# Two Helices on a Helical Target: A Study in Interface Chemistry

The target is an ESAT-6-like protein from Mycobacteriaceae, possibly one domain of a longer chain. Its relatives are small helical proteins that mycobacteria secrete.

Target sequence: MGKTRIDVAGVQGVAGEFDSIAGELQKAIEQLRGLSFGGASAGRWHTAKGDAVMSGLREVVTHLEDWYRTNAVIAEQLRATAQRYAETEAKSTEQVTRVYG

Starting design, an 85-residue minibinder: MLELLKKAMPQLDELEEDLEILEEYQEMLKDEKKKNKKPSKSVSEEEEDDDDEDIDKLKKYLKEAKKALKQNKKTINFLLDLLKS

Backbone model:
Amino acid sequence: MGKTRIDVAGVQGVAGEFDSIAGELQKAIEQLRGLSFGGASAGRWHTAKGDAVMSGLREVVTHLEDWYRTNAVIAEQLRATAQRYAETEAKSTEQVTRVYG
Amino acid sequence: MLELLKKAMPQLDELEEDLEILEEYQEMLKDEKKKNKKPSKSVSEEEEDDDDEDIDKLKKYLKEAKKALKQNKKTINFLLDLLKS
Repeated sequence: MGKTRIDVAGVQGVAGEFDSIAGELQKAIEQLRGLSFGGASAGRWHTAKGDAVMSGLREVVTHLEDWYRTNAVIAEQLRATAQRYAETEAKSTEQVTRVYG
Repeated sequence: MLELLKKAMPQLDELEEDLEILEEYQEMLKDEKKKNKKPSKSVSEEEEDDDDEDIDKLKKYLKEAKKALKQNKKTINFLLDLLKS
């Protein structure tokens, strides 16, 4: 029967949450890119373990960037959805008001 | 939008696992440094301080990333619940 409905402001609020998380991801990406264990700063553990950490770090940064882009797409689609809901509700309200008078 | 979210959840789960694996490597590096703290005479102590700082920064940054992803997961699950029909 009745499904949970989300209004336009609620959808835009969720889109804002994805934007906020994308900002945190971008900060995390920049912070992680600043580390260079496999290079000159790795010193004492420039062994296989240091190389494994840097390889894993590069993979994580790549995956975080892809995830950042996915979050941005979700936020854009939520905003587009909210705009379509607002337009549909405005048209339906006008038509109903006209009929009822 | 449901197709995006269905695709996103496995991607997020894999990313969280990648972070946990990297955290384990960070802990192994830290433990290795503790056991080798005694008399590494060929390396200056200031280089050791730089290495400790990078290890601690890695741990800190991974924790912050995981926190963001956990919040992300909550938001996605909330959205999935709202969109199910």

Every structure and every outcome below is computed; none has been measured.

## The site

The target offers a largely helical surface. Its greasy side chains include V14, F18, L25, L32, V53, L57, V60, L64, W67, V73 and I74, with polar and charged neighbors such as E17, Q31, R44, K49 and H63. A loop adds L35, S36 and F37.

The binder answers with two helices. In helix 1, L4, L5, A8, L12, L15, L19, L22 and L29 form a mostly nonpolar face, running from the target's I74 past W67 to V53 and K49. In helix 2, L58 and Y61 lie near the target's L35, while N72, T75, I76 and L79 lie near I21, E17, F18 and W67. Each mutant below is compared with the working design, the best one so far.

## D to R at position 51, T to L at position 75, L to M at position 82

All three substitutions fall in helix 2. Early in the helix, D51 forms a salt bridge with the target's R44 and rests against W45. Farther along, T75 hydrogen-bonds to E17 and touches F18, and L82 meets I6 near the end.

Checked in silico, the mutant looks like a binder upgrade. It becomes the working design, and all three substitutions are carried forward. R51 has no lasting contact, so the salt bridge is gone. L75 still covers E17 and F18, and M82 keeps I6. A plausible reason is that leucine suits greasy F18 better than threonine does, but the three changes were not separated.

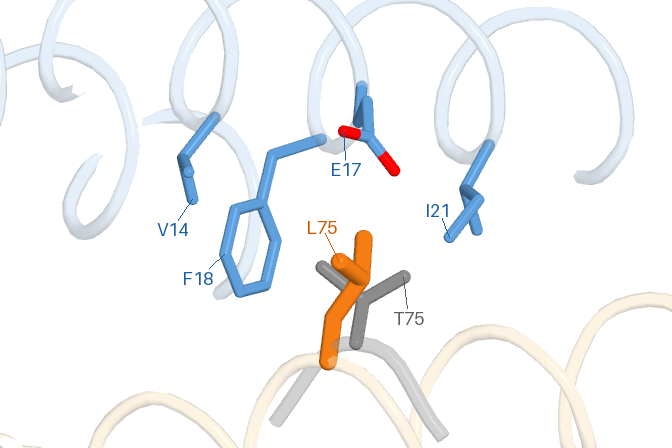
T to L at position 75 beside the target's V14, E17, F18 and I21, with the old side chain in gray, the new one in orange and the target's residues in blue. Only one of the repeated predictions is pictured each time, with dashes for its possible hydrogen bonds; the discussion ignores those that don't recur across predictions.

## D to S at position 54, L to P at position 58, F to L at position 78

These helix 2 positions differ in their starting roles. D54 and L58 both lie against the target's L35, while F78 only grazes V14.

The substitutions likely disfavor complex formation, and the predicted loss is large. The working design stays as it was. S54 makes only slight contact with W45, P58 still reaches L35, and L78 has no lasting contact. Proline is a poor fit within a helix because it lacks the backbone NH, so P58 may disturb helix 2 even though it keeps its neighbor.

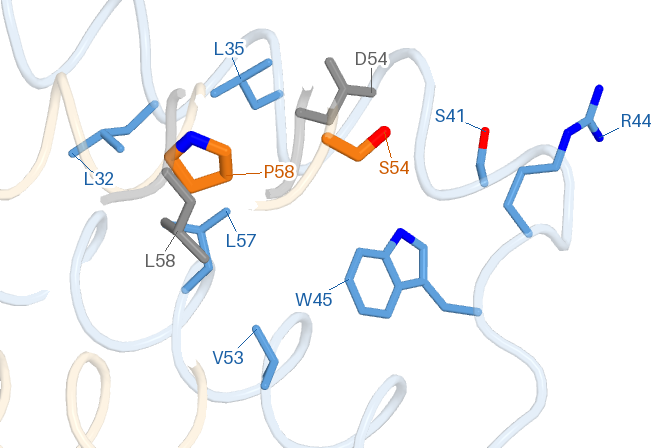
L to P at position 58 and D to S at position 54, near the target's L32, L35, S41, R44, W45, V53 and L57.

## L to Q at position 5, Y to F at position 61, Q to I at position 71

On helix 1, L5 covers the target's I74. On helix 2, Y61 sits among Q31, L32 and L35, and Q71 rests on I21.

Seemingly, the mutant's predicted affinity for the target is far lower than that of the working design, which is retained. Q5 hardly meets I74, F61 shifts toward A28, L32 and L64, and I71 keeps I21. Contacts from A8 and Q11 to W67 also disappear. One likely contributor is polar glutamine replacing leucine beside greasy I74, though the other two changes may share the blame.

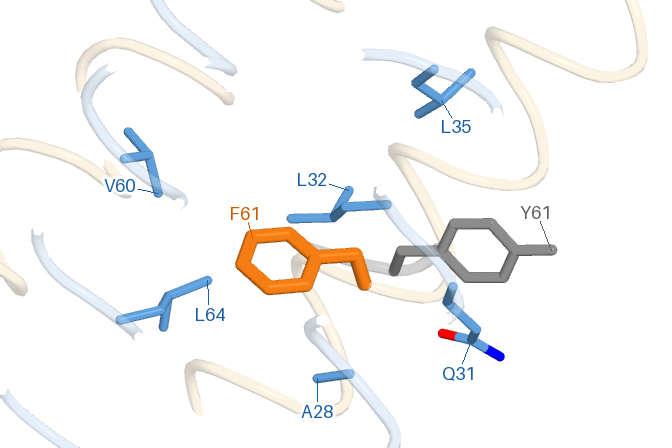
Y to F at position 61, with the target's A28, Q31, L32, L35, V60 and L64.

## M to N at position 1, L to W at position 29, I to Y at position 55

M1, at the binder's first residue, covers the target's Q77 and L78. L29, late in helix 1, nestles against K49, G50 and V53. I55, early in helix 2, has no lasting contact.

The effect on predicted binding, judged against the working design, is a reduction, so none of the three is kept. N1 exchanges its old neighbors for a hydrogen bond to T81. W29 retains the previous contacts and adds F37 and W45, while Y55 just brushes F37. The contacts do not explain the result: the tryptophan touches more of the target, yet the mutant is predicted to bind less well.

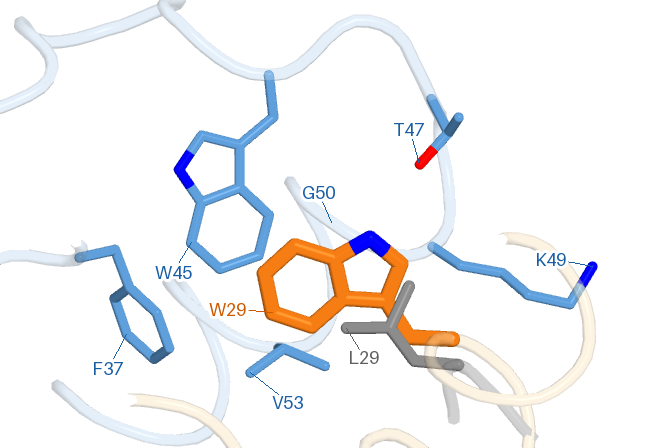
L to W at position 29, with the target's F37, W45, T47, K49, G50 and V53.

## A to I at position 8, Y to T at position 61, L to M at position 79

A8, in helix 1, touches the target's W67. In helix 2, Y61 meets Q31, L32 and L35, and L79 covers V14, F18 and L78.

Predicted binding by the mutant resembles that of the working design, which remains in place. I8 adds T70 to its contact with W67. T61 touches A28 and L32 and hydrogen-bonds to Q31, while M79 keeps all three of its neighbors. The substitutions mostly exchange one set of suitable contacts for another, which may be why the net effect is small; opposing effects could also be canceling.

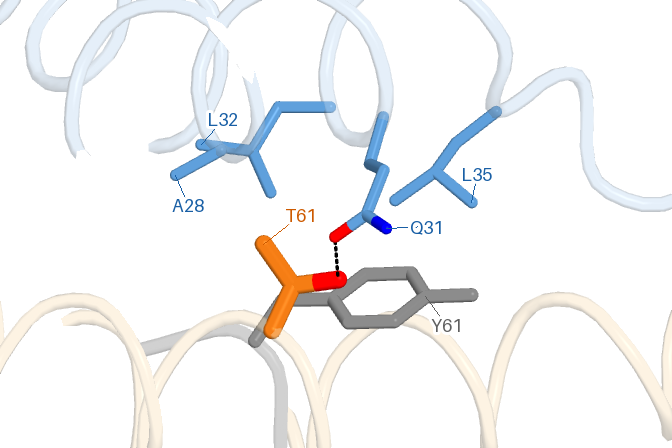
Y to T at position 61, alongside the target's A28, Q31, L32 and L35.

## L to W at position 15, R to D at position 51, L to E at position 75

L15, in the middle of helix 1, fills the space beside the target's H63, L64 and W67. On helix 2, R51 is without lasting contact and L75 covers E17 and F18. The change at position 51 restores the original aspartate.

Checked in silico, the mutant looks like a severe binder downgrade, and the working design is unchanged. W15 keeps W67 but gives up H63 and L64. D51 regains its salt bridge with R44, which evidently does not rescue the prediction. E75 places a negative charge close to the target's own E17, and that repulsion probably contributes.

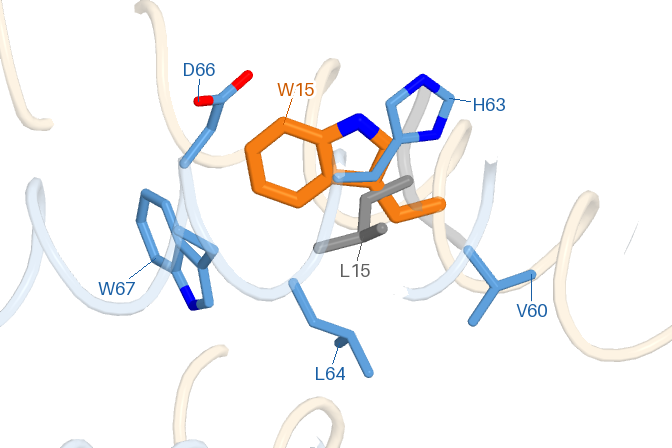
L to W at position 15, near the target's V60, H63, L64, D66 and W67.

## L to W at position 22, D to E at position 50, Y to M at position 61

L22, in helix 1, is surrounded by the target's V53, G56, L57 and V60. D50 has no lasting contact at the start of helix 2, and Y61 touches Q31, L32 and L35.

The substitutions likely disfavor complex formation, again by a wide predicted margin, and are not carried forward. W22 hydrogen-bonds to the backbone of V53 but loses V60. E50 gains a salt bridge with R44, and M61 keeps the tyrosine's neighbors. Tryptophan is much larger than leucine, so crowding at position 22 is a reasonable suspicion, though not an isolated cause.

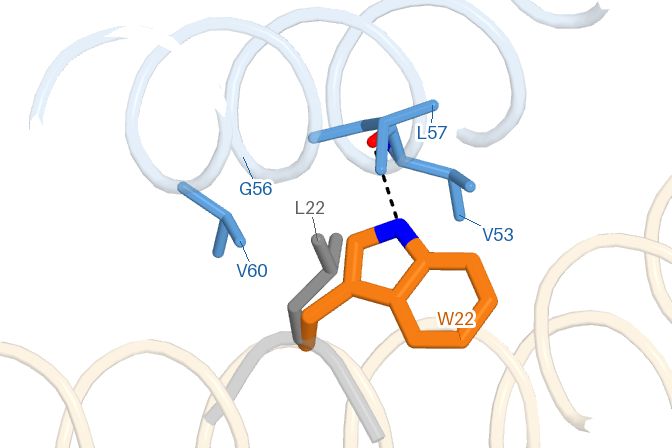
L to W at position 22, among the target's V53, G56, L57 and V60.

## I to L at position 55, K to I at position 59, Y to K at position 61

All three lie in the first half of helix 2. I55 and K59 have no lasting contact, whereas Y61 reaches the target's Q31, L32 and L35.

Seemingly, the mutant's predicted affinity is much lower than that of the working design, which stands. L55 gains W45, I59 still touches nothing lasting, and K61 retains Q31 and L32 but loses L35. A charged lysine is less at home beside leucines than tyrosine is, which may account for part of the drop.

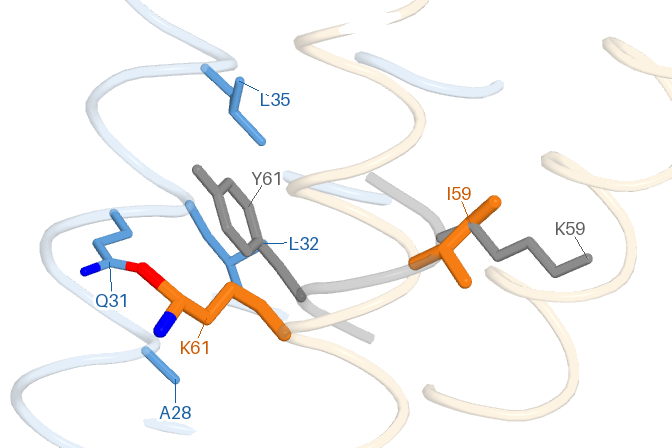
Y to K at position 61 and K to I at position 59, with the target's A28, Q31, L32 and L35.

## L to F at position 12, L to F at position 22, E to D at position 64

On helix 1, L12 lies against the target's W67 and L22 against V53, G56, L57 and V60. On helix 2, E64 makes slight contact with Q31.

The effect on predicted binding, relative to the working design, is a reduction; the earlier residues are kept. F12, F22 and D64 all retain their predecessors' neighbors, so these contacts do not explain the loss. The added bulk of phenylalanine may strain the packing, but that is only a possibility.

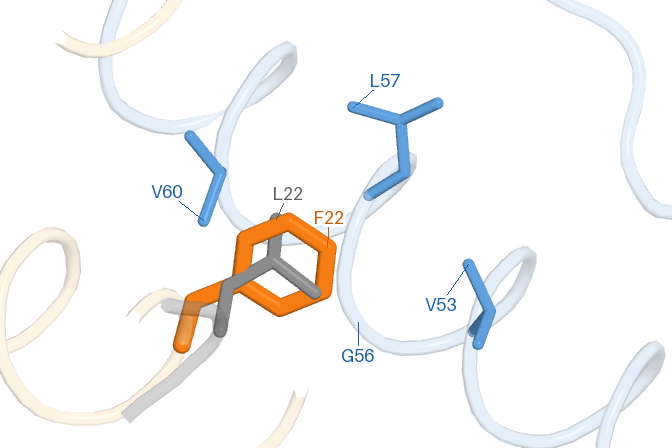
L to F at position 22, facing the target's V53, G56, L57 and V60.

## L to Y at position 12, I to L at position 55, Q to N at position 71

L12 covers the target's W67 from helix 1. On helix 2, I55 lacks a lasting contact and Q71 rests on I21.

Predicted binding by the mutant resembles that of the working design, and no change is adopted. Y12 stays against W67, L55 gains W45, and the shorter N71 barely reaches I21. An aromatic ring can sit comfortably beside tryptophan, which may help position 12 accept tyrosine here.

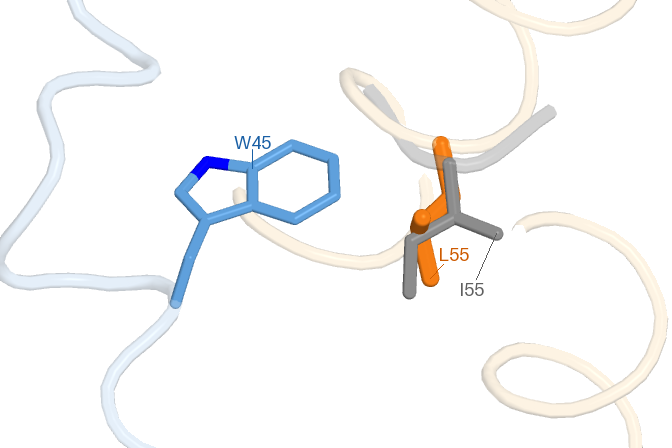
I to L at position 55, near the target's W45.

## L to R at position 58, I to L at position 76, L to F at position 79

These helix 2 residues are all nonpolar. L58 covers the target's L35, I76 touches F18 and W67, and L79 meets V14, F18 and L78.

Checked in silico, the mutant looks like a binder downgrade, and a large one. The working design remains the reference. R58 touches L35 and L57, L76 keeps both of its neighbors, and F79 loses F18. Putting arginine's charge among leucines is probably unfavorable, though the lost contact at position 79 may matter too.

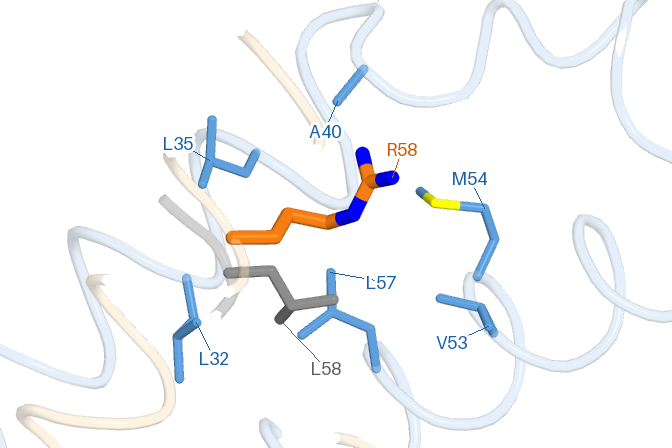
L to R at position 58, with the target's L32, L35, A40, V53, M54 and L57.

## L to F at position 19, E to Y at position 32, I to N at position 76

L19 touches the target's V60 and E32 touches K49, both from helix 1. I76, on helix 2, lies against F18 and W67.

The substitutions likely disfavor complex formation in this prediction, and all are set aside. F19 adds L64, Y32 adds T47, and N76 stays near F18 and W67. Polar asparagine is a weaker partner than isoleucine for those aromatic rings, a likely cost that the unchanged contacts conceal.

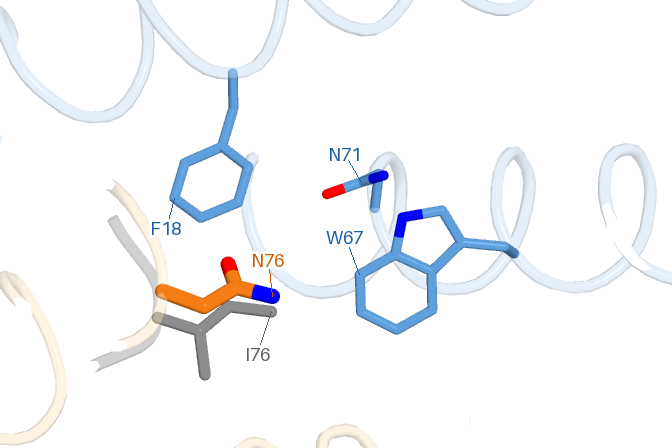
I to N at position 76, beside the target's F18, W67 and N71.

## L to F at position 4, K to L at position 33, I to R at position 76

L4, near the start of helix 1, covers the target's I74. K33, at that helix's far end, has no lasting contact, and I76 touches F18 and W67 from helix 2.

Seemingly, the mutant's predicted affinity is lower than that of the working design, which is kept. F4 reaches T70, V73 and I74, and L33 gains W45. R76, however, merely grazes F18 and loses W67. Replacing a greasy side chain with a charged one here probably costs more than the new contacts return.

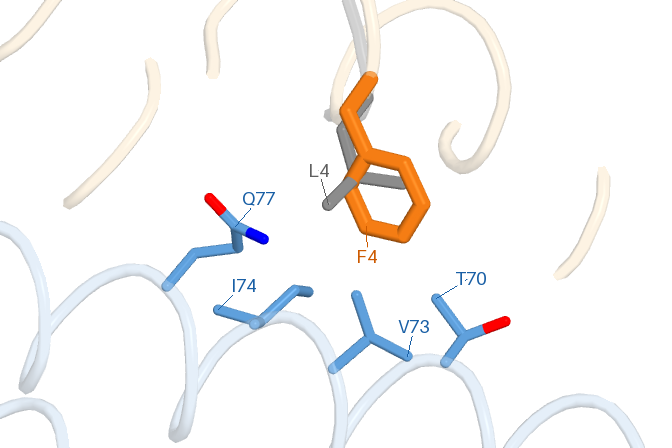
L to F at position 4, with the target's T70, V73, I74 and Q77.

## M to T at position 1, L to A at position 5, A to S at position 8

These positions cluster at the beginning of the binder. M1 covers the target's Q77 and L78, L5 covers I74, and A8 touches W67.

The effect on predicted binding is a reduction from the working design, so the original three residues remain. T1 makes a hydrogen bond to Q77 through its own backbone but loses L78. A5 has no lasting contact, and S8 stays against W67. Alanine is probably too small to replace leucine's greasy contact with I74.

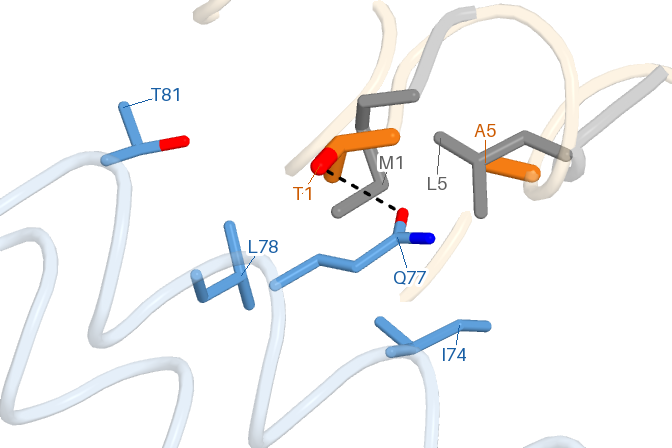
M to T at position 1 and L to A at position 5, near the target's I74, Q77, L78 and T81.

## L to Y at position 12, E to Q at position 32, I to T at position 76

L12 lies against the target's W67 and E32 against K49, both on helix 1. I76 covers F18 and W67 from helix 2.

Predicted binding by the mutant trails that of the working design by a large margin, and the substitutions are dropped. Y12 keeps W67. Q32 gains W45 and hydrogen bonds to H46 and K49, but T76 barely meets F18 and no longer touches W67. The smaller, more polar threonine may leave the aromatic residues poorly covered, while Q32 gives up a charge that suits K49.

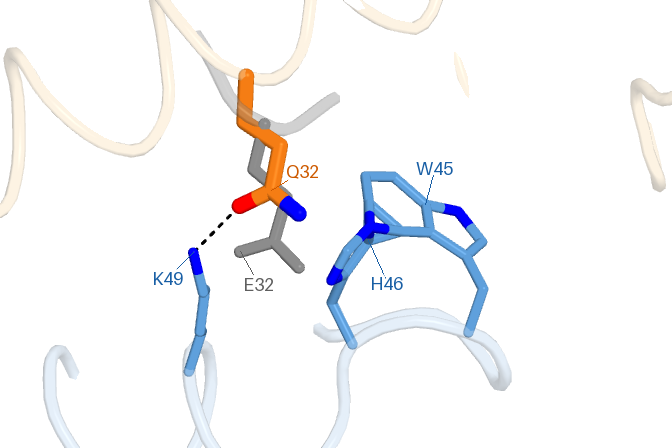
E to Q at position 32, facing the target's W45, H46 and K49.

## M to E at position 1, L to I at position 22, L to F at position 29

M1 covers the target's Q77 and L78. On helix 1, L22 meets V53, G56, L57 and V60, while L29 meets K49, G50 and V53.

Checked in silico, the mutant looks like a marked binder downgrade, leaving the working design in place. E1 only grazes Q77. I22 keeps G56 and V60 but loses V53 and L57, and F29 gains W45 while losing V53. The reduced nonpolar contact around V53 and L57 offers a likely, if partial, explanation.

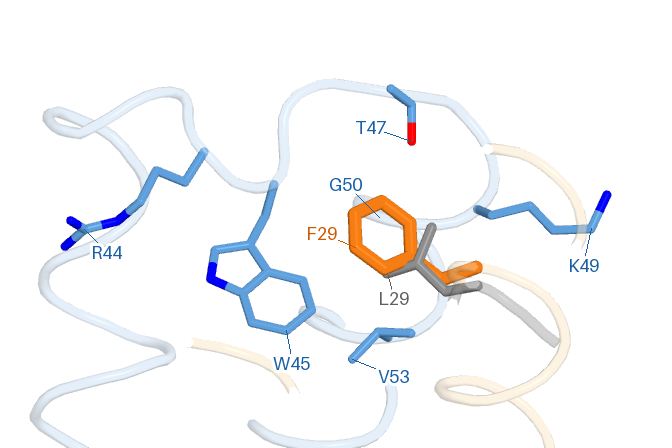
L to F at position 29, with the target's R44, W45, T47, K49, G50 and V53.

## D to T at position 18, L to K at position 29, F to Y at position 78

D18, in helix 1, hydrogen-bonds to the target's H63. L29 rests on K49, G50 and V53, and F78, in helix 2, just reaches V14.

The substitutions likely disfavor complex formation, by prediction, and the working design is retained. T18 touches V60 instead of bonding to H63. K29 has only slight contact with K49, and Y78 is no closer to V14. Lysine opposite lysine brings like charges together, a probable contributor alongside the lost hydrogen bond.

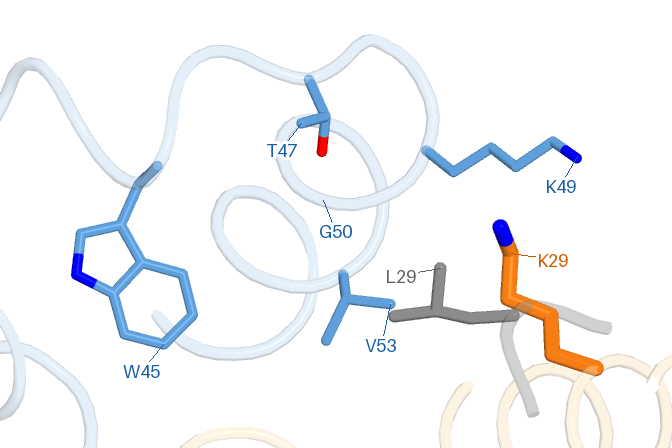
L to K at position 29, near the target's W45, T47, K49, G50 and V53.

## D to E at position 54, K to E at position 57, A to I at position 68

All three belong to helix 2. D54 and K57 lie against the target's L35, while A68 makes only slight contact with I21, E24 and L25.

Seemingly, the mutant's predicted affinity for the target is higher than that of the working design. It takes over that role with all three substitutions. The longer E54 touches F37 and hydrogen-bonds to the backbone of S36 and F37. E57 barely meets L35, and I68 rests on E24 and L25. The new hydrogen bonds and the larger nonpolar side chain at position 68 are both plausible sources of the gain, but they were not tested apart.

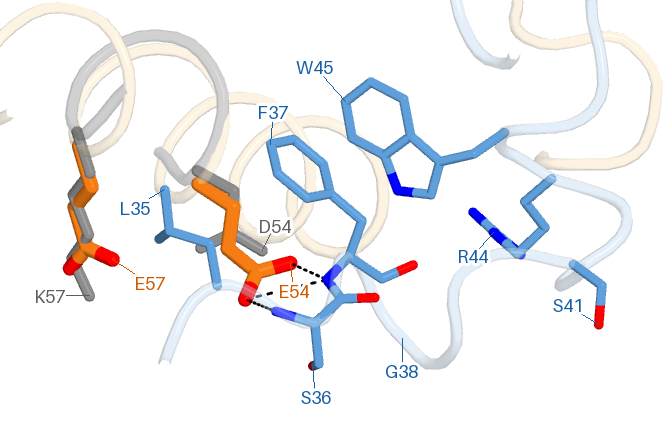
D to E at position 54 and K to E at position 57, with the target's L35, S36, F37, G38, S41, R44 and W45.

## The final design

This last mutant is the overall best, and it is predicted to bind better than the starting design. It carries R51, E54, E57, I68, L75 and M82.

Final design: MLELLKKAMPQLDELEEDLEILEEYQEMLKDEKKKNKKPSKSVSEEEEDDRDEEIDELKKYLKEAKKILKQNKKLINFLLDMLKS

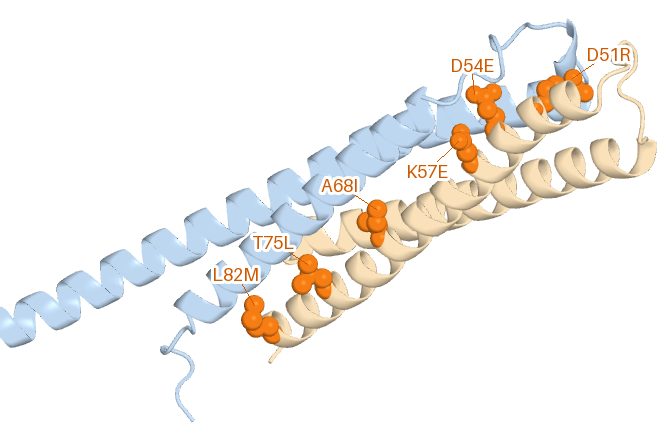
The whole final complex, with the target in pale blue, the binder in pale orange and the side chains that differ from the start as orange spheres.

## What this target wants from a binder

The predictions favor a nonpolar helix 1 face that fits closely. Leucine is the safest choice at position 22, beside the target's V53, G56, L57 and V60: tryptophan, phenylalanine and isoleucine all appear in weaker mutants. Leucine also looks best at position 29, where tryptophan, phenylalanine and lysine fare no better. More contact is therefore not enough. Position 5 favors leucine over glutamine or alanine against I74. Position 12 is less strict, since tyrosine appears in one mutant that holds level and in another that falls sharply.

On helix 2, isoleucine at position 76 suits F18 and W67; leucine, asparagine, arginine and threonine all accompany losses. Leucine at position 75 suits F18, whereas an acid there faces E17. Leucine at position 58 is preferable to proline or arginine near L35. Position 54 favors glutamate, which can reach the backbone of S36 and F37, and position 68 seems to welcome isoleucine near L25. Position 61 gives no clear rule: threonine holds level, while phenylalanine, methionine and lysine appear in much weaker mutants.

The predictions advise against charge within the greasy contacts, like charges facing E17 or K49, proline within helix 2, and bulk added only to gain contacts. The salt bridge from position 51 to R44 appears dispensable. Because every mutant combines three substitutions, these are preferences drawn from patterns, not proven effects of single residues.